The target is an FAD/FMN-containing dehydrogenase from Piscirickettsiaceae, possibly a single domain of it.

Target sequence: MVFKKLMYATLLSGAVLFSQTAIADALQLKPQSFETQFDQTLSLDAQTQWVIFSTTKDGGNWVKETFAKLEFNEATLDSKHLLYVADIHKMPSFISKMFAIPKMRDYGFPIALDKEGEGTQDWPTQENAVNVYQLNQLEVVKTLHFANQADLENFLKGI

Starting nanobody, numbered sequentially: QVQLQESGGGLVQAGGSLRLSCAASGTVSDIIATGWYRQAPGKERELVAGISTSGRTYYADSVKSRFTISRDNAKNTVYLQMNSLKPEDTAVYYCAAALADNLGKLYWGQGTQVTVSS

Folding the sequences together gives this model.
């Protein structure tokens, strides 16, 4: 984010106050729908409070293992207004259809799939991490990146 | 180090059949799945069918019940039996392989033309 506001001018002799206003363009996620591994629809909308976002096999596995350990299921995700999104567009569709999506159907929770990468391309993402966004009316108010399962687990215990 | 060679394409009347072959050479023991894509003129390449080394299969809805994918391990060859062909099946058909050590990349053949006349 680039500062878009200027510094100030002093009008009289005396104390000079510098206020650096960080005018970050507030990141607003686009409302949209995703298909799950069960061919159901999940929505990112104004009610969404948390997004978990993975872009790698390792990140997806950390989320899966964490959800299993914490006993997160569809009802849990609904009650927390938590959406788990996986960007699988770098996985050739051959691989996702033959292996990944069938395996995901064995999980106890739904995954919102970005199959083409276009729906999530502007999301603040750290490669090799699980990304977590806290939202208020689709505005990203907090961005977190977890580079291992234990840190992800510790965070998710507290929400 | 996998090379794929397609064969069996050609011209066929609607309602007819063709069998495509994809012969693999090189480090074929690394292959975990082989599939067929097709690309019609002016369209993007689309996955048509796939088969894993465990025997799991996938078919696109547009070809389900008409196409059958199979493997002959002794020949390192994957076949696509295409029945009840329609003009909309006209495309270049590409064989693709996935290797265990790099699931983010496919290895491609050069393609074989299938033309279905009405």
């Amino acid at each position: 984010m680039v500062f878009k506001k200027l510094m100030y001018a002093t009008l009289l002799s005396g104390a000079v106050l510098f206020s650096q206003t960080a005018i970050a363009d507030a990141l607003q996620l686009k409302p949209q729908s995703f298909e799950t591994q069960f061919d159901q629809t999940l929505s990112l909308d104004a009610q969404t409070q948390w997004v978990i976002f993975s872009t790698t096999k390792d990140g997806g596995n950390w989320v899966k293992e964490t959800f299993a350990k914490l006993e997160f299921n569809e009802a849990t995700l609904d009650s927390k207004h938590l959406l788990y999104v996986a960007d699988i567009h770098k996985m050739p569709s051959f691989i996702s259809k033959m292996f990944a999506i069938p395996k995901m159907r064995d999980y106890g929770f739904p995954i919102a799939l970005d199959k083409e990468g276009e729906g999530t391309q502007d999301w603040p993402t750290q490669e090799n991490a699980v990304n977590v966004y806290q939202l208020n009316q689709l505005e990203v108010v907090k961005t977190l990146h977890f580079a291992n399962q234990a840190d992800l687990e510790n965070f998710l215990k507290g929400i | 180090q996998v090379q794929l060679q397609e064969s069996g394409g050609g011209l066929v009347q609607a309602g007819g059949s063709l069998r495509l072959s994809c012969a693999a050479s090189g480090t074929v023991s690394d292959i975990i799945a082989t599939g067929w894509y097709r690309q019609a003129p002016g369209k993007e390449r689309e996955l048509v069918a796939g088969i894993s080394t465990s025997g799991r299969t996938y078919y696109a809805d547009s070809v389900k019940s008409r196409f059958t994918i199979s493997r002959d391990n002794a020949k390192n060859t994957v076949y696509l039996q295409m029945n009840s062909l329609k003009p909309e099946d006209t495309a270049v058909y590409y064989c693709a392989a996935a290797l265990a050590d790099n699931l983010g990349k496919l290895y491609w053949g050069q393609g074989t033309q299938v033309t279905v006349s009405s």

All structures and outcomes are computational predictions, and none has been confirmed by experiment.

## Mutant 1

The I32F, G50L, Y58H, L106I mutant is predicted to bind far less avidly than the starting design. Originally, the binder's Ile32 (CDR1) contacts target Phe99, Tyr58 (CDR2) meets Lys97, and Leu106 (CDR3) rests on Pro92 and Phe94. Gly50 (CDR2) grazes Phe94 and Met98. The mutant has no reliable pose, so the responsible mutation is unclear.

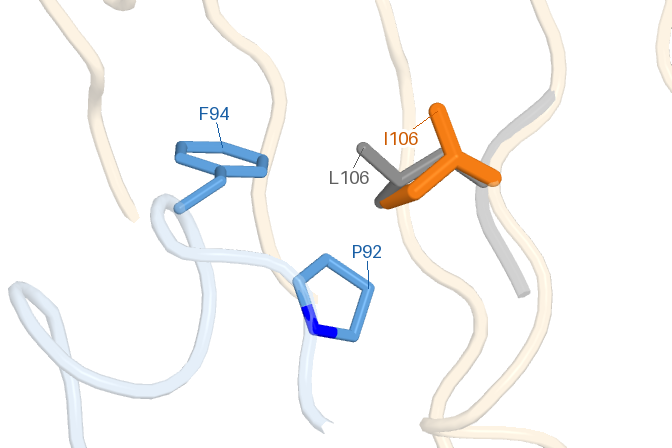
L106I overlaid on the earlier pose near target Pro92 and Phe94, with the old side chain gray, the new one orange and target residues blue. Each close-up shows one of several predicted models, with close polar atoms joined by dashes; the text goes by what most predictions agree on, which may be fewer bonds.

## Mutant 2

Consider A33L, T34D and L106W. Relative to the starting design, predicted affinity is sharply lowered, and no dependable pose emerges. The binder's Ala33, Thr34 (both CDR1) and Leu106 all border target Phe94, where added bulk or charge may fit poorly.

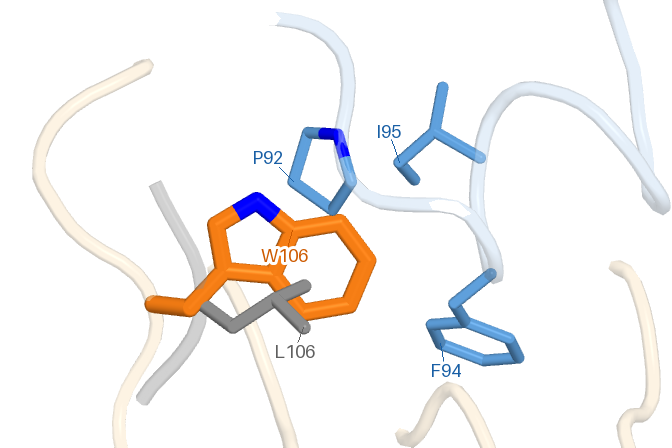
L106W overlaid on the earlier pose near target Pro92, Phe94 and Ile95.

## Mutant 3

For R56Y, the prediction is better binding. In CDR2, the binder's Arg56 lies against target Met98 and hydrogen-bonds to its backbone. Tyrosine gives up that bond but contacts both Met98 and Pro102, suggesting that the ring's nonpolar surface more than compensates. Binder framework Leu47 also reaches target Lys97, while Ala98 (CDR3) leaves Ile95. This mutant becomes the best design so far.

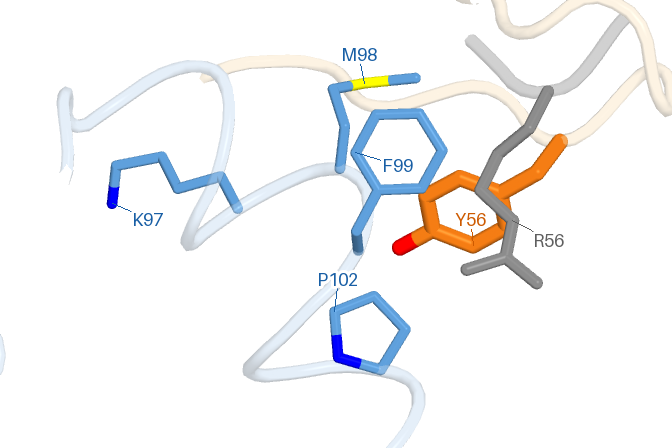
R56Y beside target Lys97, Met98, Phe99 and Pro102.

## Mutant 4

As for G35Y, Y56K and L103M, the binder is expected to bind far worse, and its placement becomes uncertain. Y56K removes the ring facing target Met98 and Pro102. Binder Gly35 (CDR1) skims target Phe94, possibly leaving no room for tyrosine, while Leu103 (CDR3) only brushes Pro92 and Ile95.

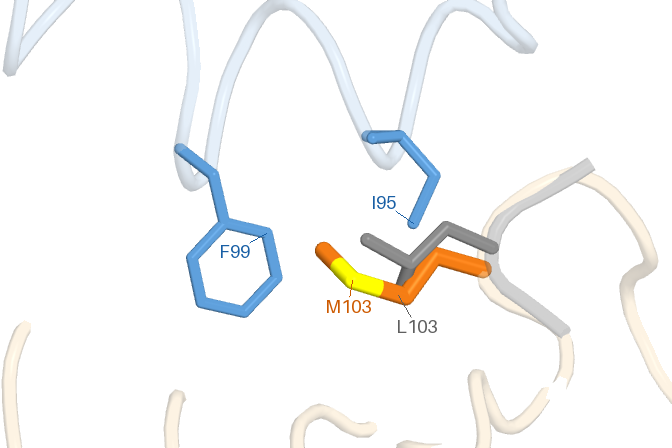
L103M overlaid on the earlier pose near target Ile95 and Phe99.

## Mutant 5

The Y56G, Y58D, N102D mutant is predicted to bind more avidly than the best design so far. Binder Asp58 keeps tyrosine's contact with target Lys97 and adds a salt bridge, plausibly outweighing the packing lost at position 56. CDR3 position 102 has no stable contact before or after. Binder Ala98 and Leu106 gain target Ile95, and Leu103 gains Met91, though some CDR1 and framework contacts lapse. All three mutations are carried forward.

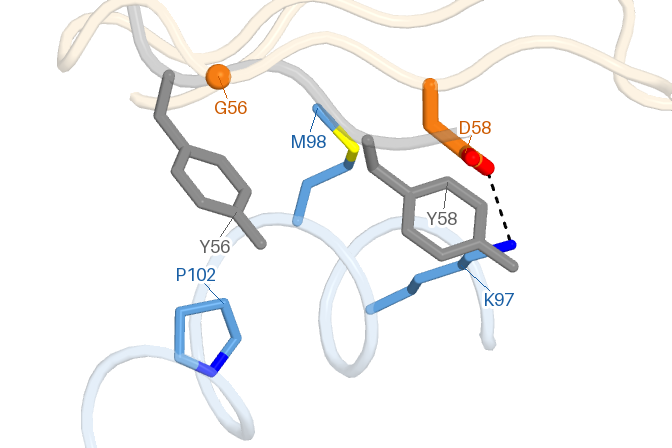
Y58D and Y56G near target Lys97, Met98 and Pro102.

## Mutant 6

Consider S54G. Predicted affinity is essentially unchanged, consistent with neither serine nor glycine at this CDR2 position engaging the target steadily. Mutant 5 remains the best design so far.

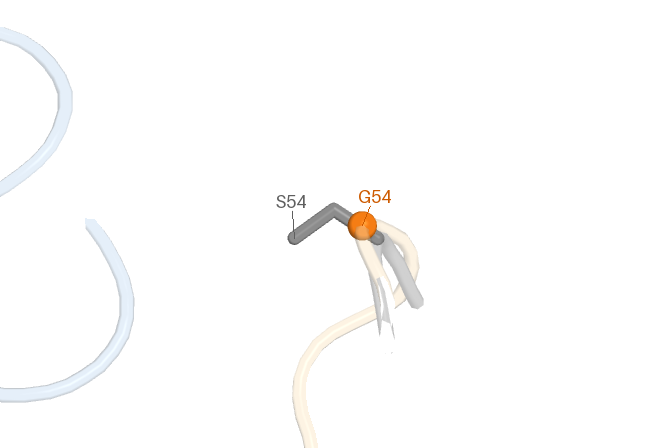
S54G, with no target residue close enough to show.

## Mutant 7

For T57K, D58E and L106W, the prediction is much weaker binding, without a trustworthy pose. Binder Thr57 (CDR2) only grazes target Met98, and glutamate preserves the charge that pairs with Lys97, though with a longer reach. Tryptophan may overfill the space that binder Leu106 occupies against target Pro92, Phe94 and Ile95.

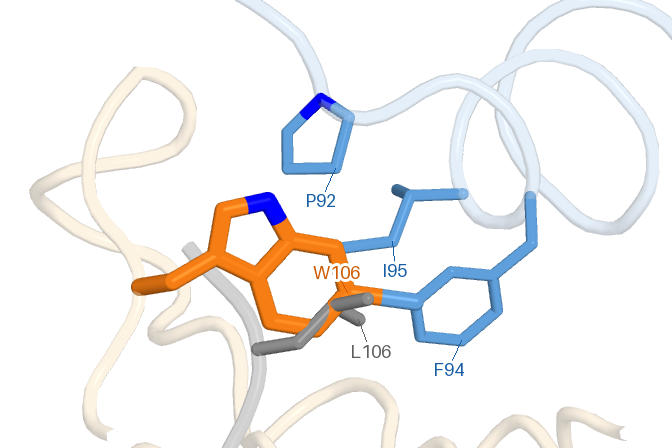
L106W beside target Pro92, Phe94 and Ile95.

## Mutant 8

As for I51A, S52H and L106S, modelled binding ends up far worse, and no pose is convincing. Binder Ile51 and Ser52 (CDR2) have only marginal contact with target Met98. Small, polar Ser106 probably forfeits leucine's hydrophobic packing, while I51A may loosen the nanobody's own core.

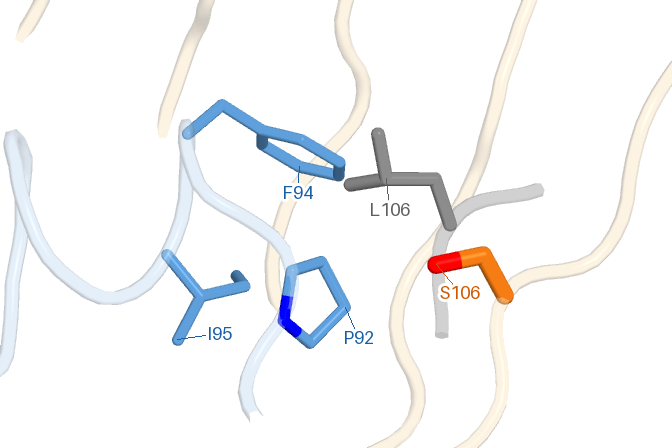
L106S beside target Pro92, Phe94 and Ile95.

## Mutant 9

The A33N, T34Y, S52Y, A98W mutant is predicted to bind far less avidly than the best design so far. Every mutation enlarges a side chain, including binder Ala33 against target Phe94 and Ala98 against Ile95. Crowding is plausible, but with no reliable pose it cannot be assigned to one position.

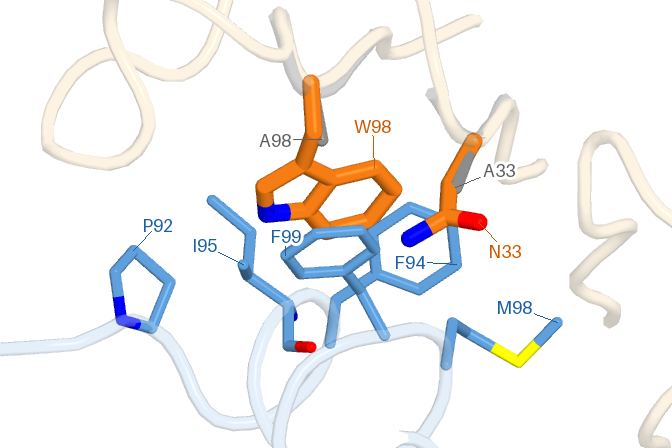
A98W and A33N overlaid on the earlier pose near target Phe94, Ile95, Met98 and Phe99.

## Mutant 10

Consider G50S, G56N and L106I. Predicted affinity is lowered. Binder Ser50 sits more firmly on target Phe94 and Met98 than glycine does, Ala33 and Ser52 gain Met98, and Asn56 still only skims it. Ile106 keeps target Pro92 and Phe94 but loses Ile95, perhaps because it branches closer to the backbone. The contacts alone do not clearly explain the decline.

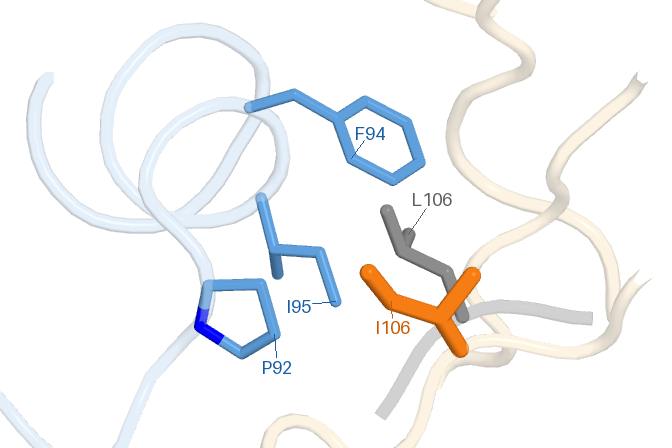
L106I beside target Pro92, Phe94 and Ile95.

## Mutant 11

For A33F, L103W and K105Y, the prediction is much poorer binding, with the pose unresolved. Binder Ala33 already touches target Phe94, and Leu103 fits against Met91, Ile95 and Phe99, so large rings may crowd both sites. Binder Lys105 (CDR3) only brushes target Pro92 and Ile95.

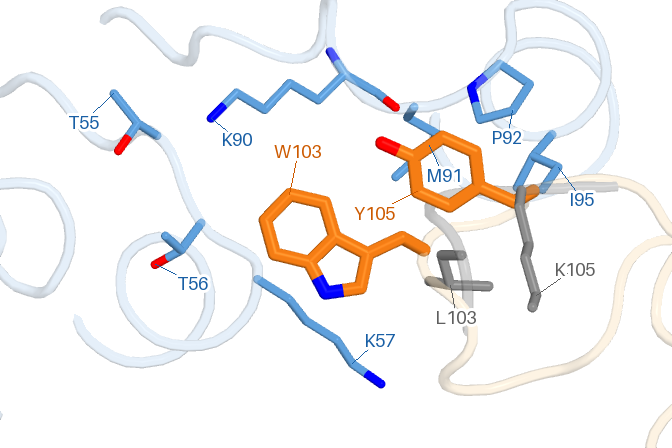
L103W and K105Y overlaid on the earlier pose near target Lys90, Met91, Pro92 and Ile95.

## Mutant 12

As for I32L, G56S, D101S and G104N, the binder is expected to bind about as well as before. Binder Leu32 preserves the contact with target Phe99, Ser56 still grazes Met98, and CDR3 position 101 remains unengaged. Asn104 (CDR3) reaches target Lys90, which glycine scarcely meets, without net benefit. Mutant 5 is retained.

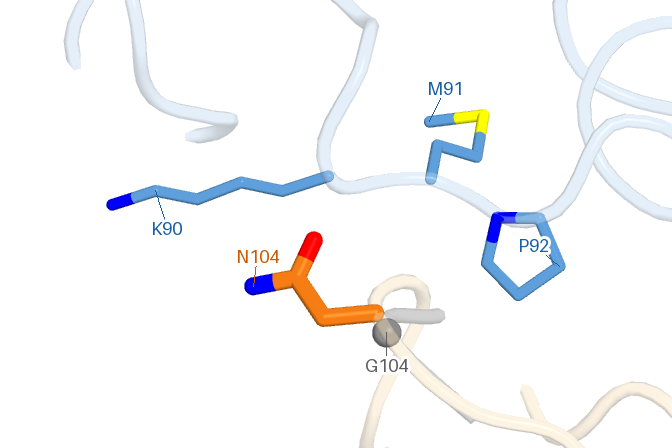
G104N near target Lys90, Met91 and Pro92.

## Mutant 13

The I32L, S54G, A98V, G104W mutant is predicted to bind more avidly than the best design so far. Binder Trp104 spreads across target Thr55, Thr56, Lys57, Ile88, Lys90 and Met91, a surface glycine leaves largely uncovered. Its broad ring is the likeliest source of the gain, although it is not tested alone. Binder Leu32 and Val98 keep target Phe99 and Ile95 respectively, Gly54 stays unengaged, and Leu106 loses some packing. All four mutations are carried forward.

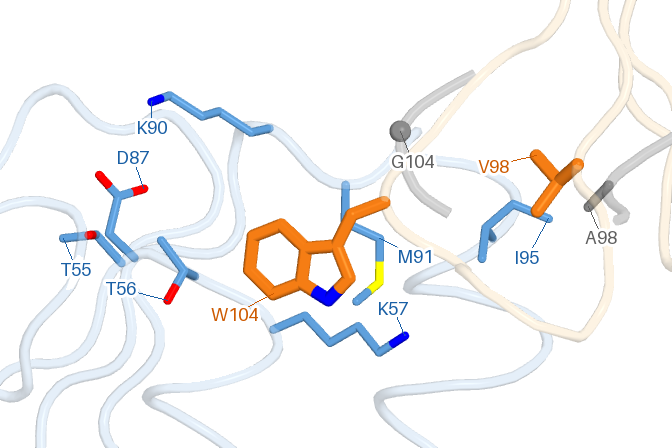
G104W and A98V near target Thr55, Thr56, Lys57, Lys90, Met91 and Ile95.

## Mutant 14

Consider G50R, S52Y and G56R. Predicted affinity is raised. Binder Arg50 and Arg56 lie against target Phe94 and Met98, which the glycines only skim, presumably using their long aliphatic stems. Tyr52 adds Met98 to serine's contact with Phe99. Binder Val98 gains target Phe94 and Phe99, and Leu103 also meets Phe99. This fuller coverage apparently outweighs losing the salt bridge to target Lys97 and the framework contacts with Phe94. The mutant becomes the best design so far.

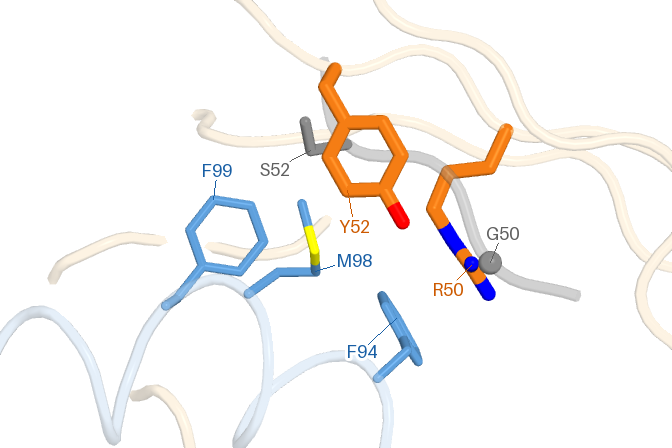
S52Y and G50R beside target Phe94, Met98 and Phe99.

## Mutant 15

For R50S, Y52R, L103R and L106W, the prediction is far weaker binding, and no credible pose remains. The mutations shorten the binder side chain on target Phe94, remove the ring on Met98 and Phe99, and put charge where Leu103 meets Ile95, Phe99 and Ala100. Each could disrupt nonpolar packing, as could enlarging binder Leu106.

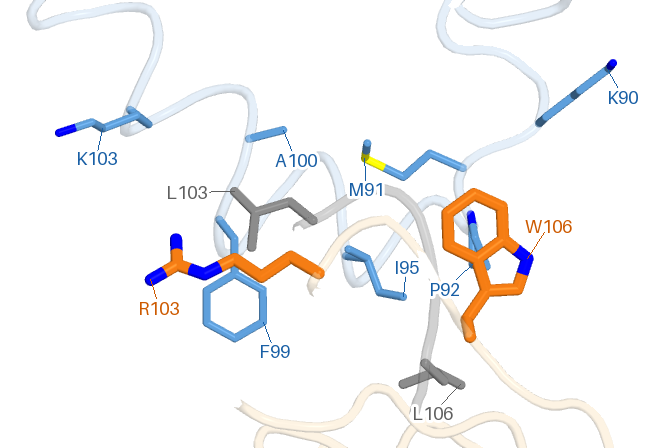
L106W and L103R near target Pro92, Ile95, Phe99 and Ala100.

## Mutant 16

As for R50G, V98A and W104Y, the binder is expected to bind far worse, in a shifted pose. Binder Gly50 only grazes target Phe94, Ala98 keeps Ile95 but loses both phenylalanines, and Tyr104 no longer covers Thr55, Thr56 or Ile88. The salt bridge to target Lys97 returns, but apparently cannot offset the smaller side chains.

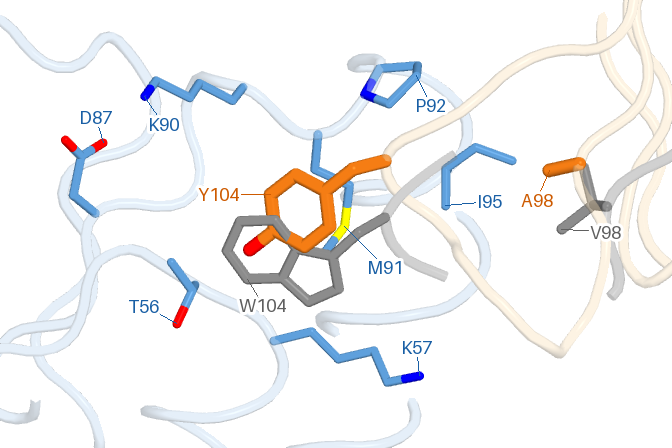
W104Y and V98A near target Thr56, Lys57, Lys90, Met91 and Ile95.

## Final design

Mutant 14 is the best overall, with a confidently modelled interface and far better predicted binding than the starting design.

Final sequence: QVQLQESGGGLVQAGGSLRLSCAASGTVSDILATGWYRQAPGKERELVARIYTGGRTDYADSVKSRFTISRDNAKNTVYLQMNSLKPEDTAVYYCAAVLADDLWKLYWGQGTQVTVSS

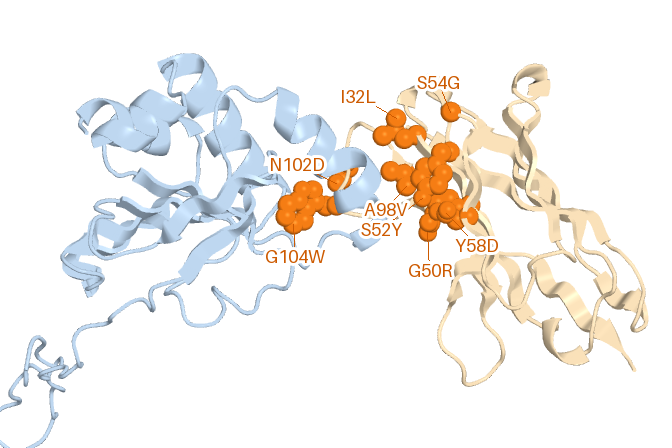
The final complex, with the target pale blue, the binder pale orange and side chains that differ from the start as orange spheres.

The predictions favor close, largely nonpolar coverage of the target's helical Phe94, Ile95, Met98 and Phe99. The binder supplies this through aliphatic residues at 32, 98, 103 and 106, a small alanine at 33, tyrosine at 52, and long arginine side chains at 50 and 56, although position 56 tolerates variety. They also favor a broad aromatic at 104, where tryptophan covers the neighboring target patch around Thr55, Ile88 and Met91. Acidic residues can pair with flanking lysines, as binder Asp102 does with target Lys57 in the final design, but the salt bridge to Lys97 appears dispensable.

The predictions disfavor enlarging binder Ala33, replacing Leu103 or Leu106, and shrinking positions 50, 98 and 104 together. Each of these warnings comes from combined mutations, so the cost of any single change remains uncertain.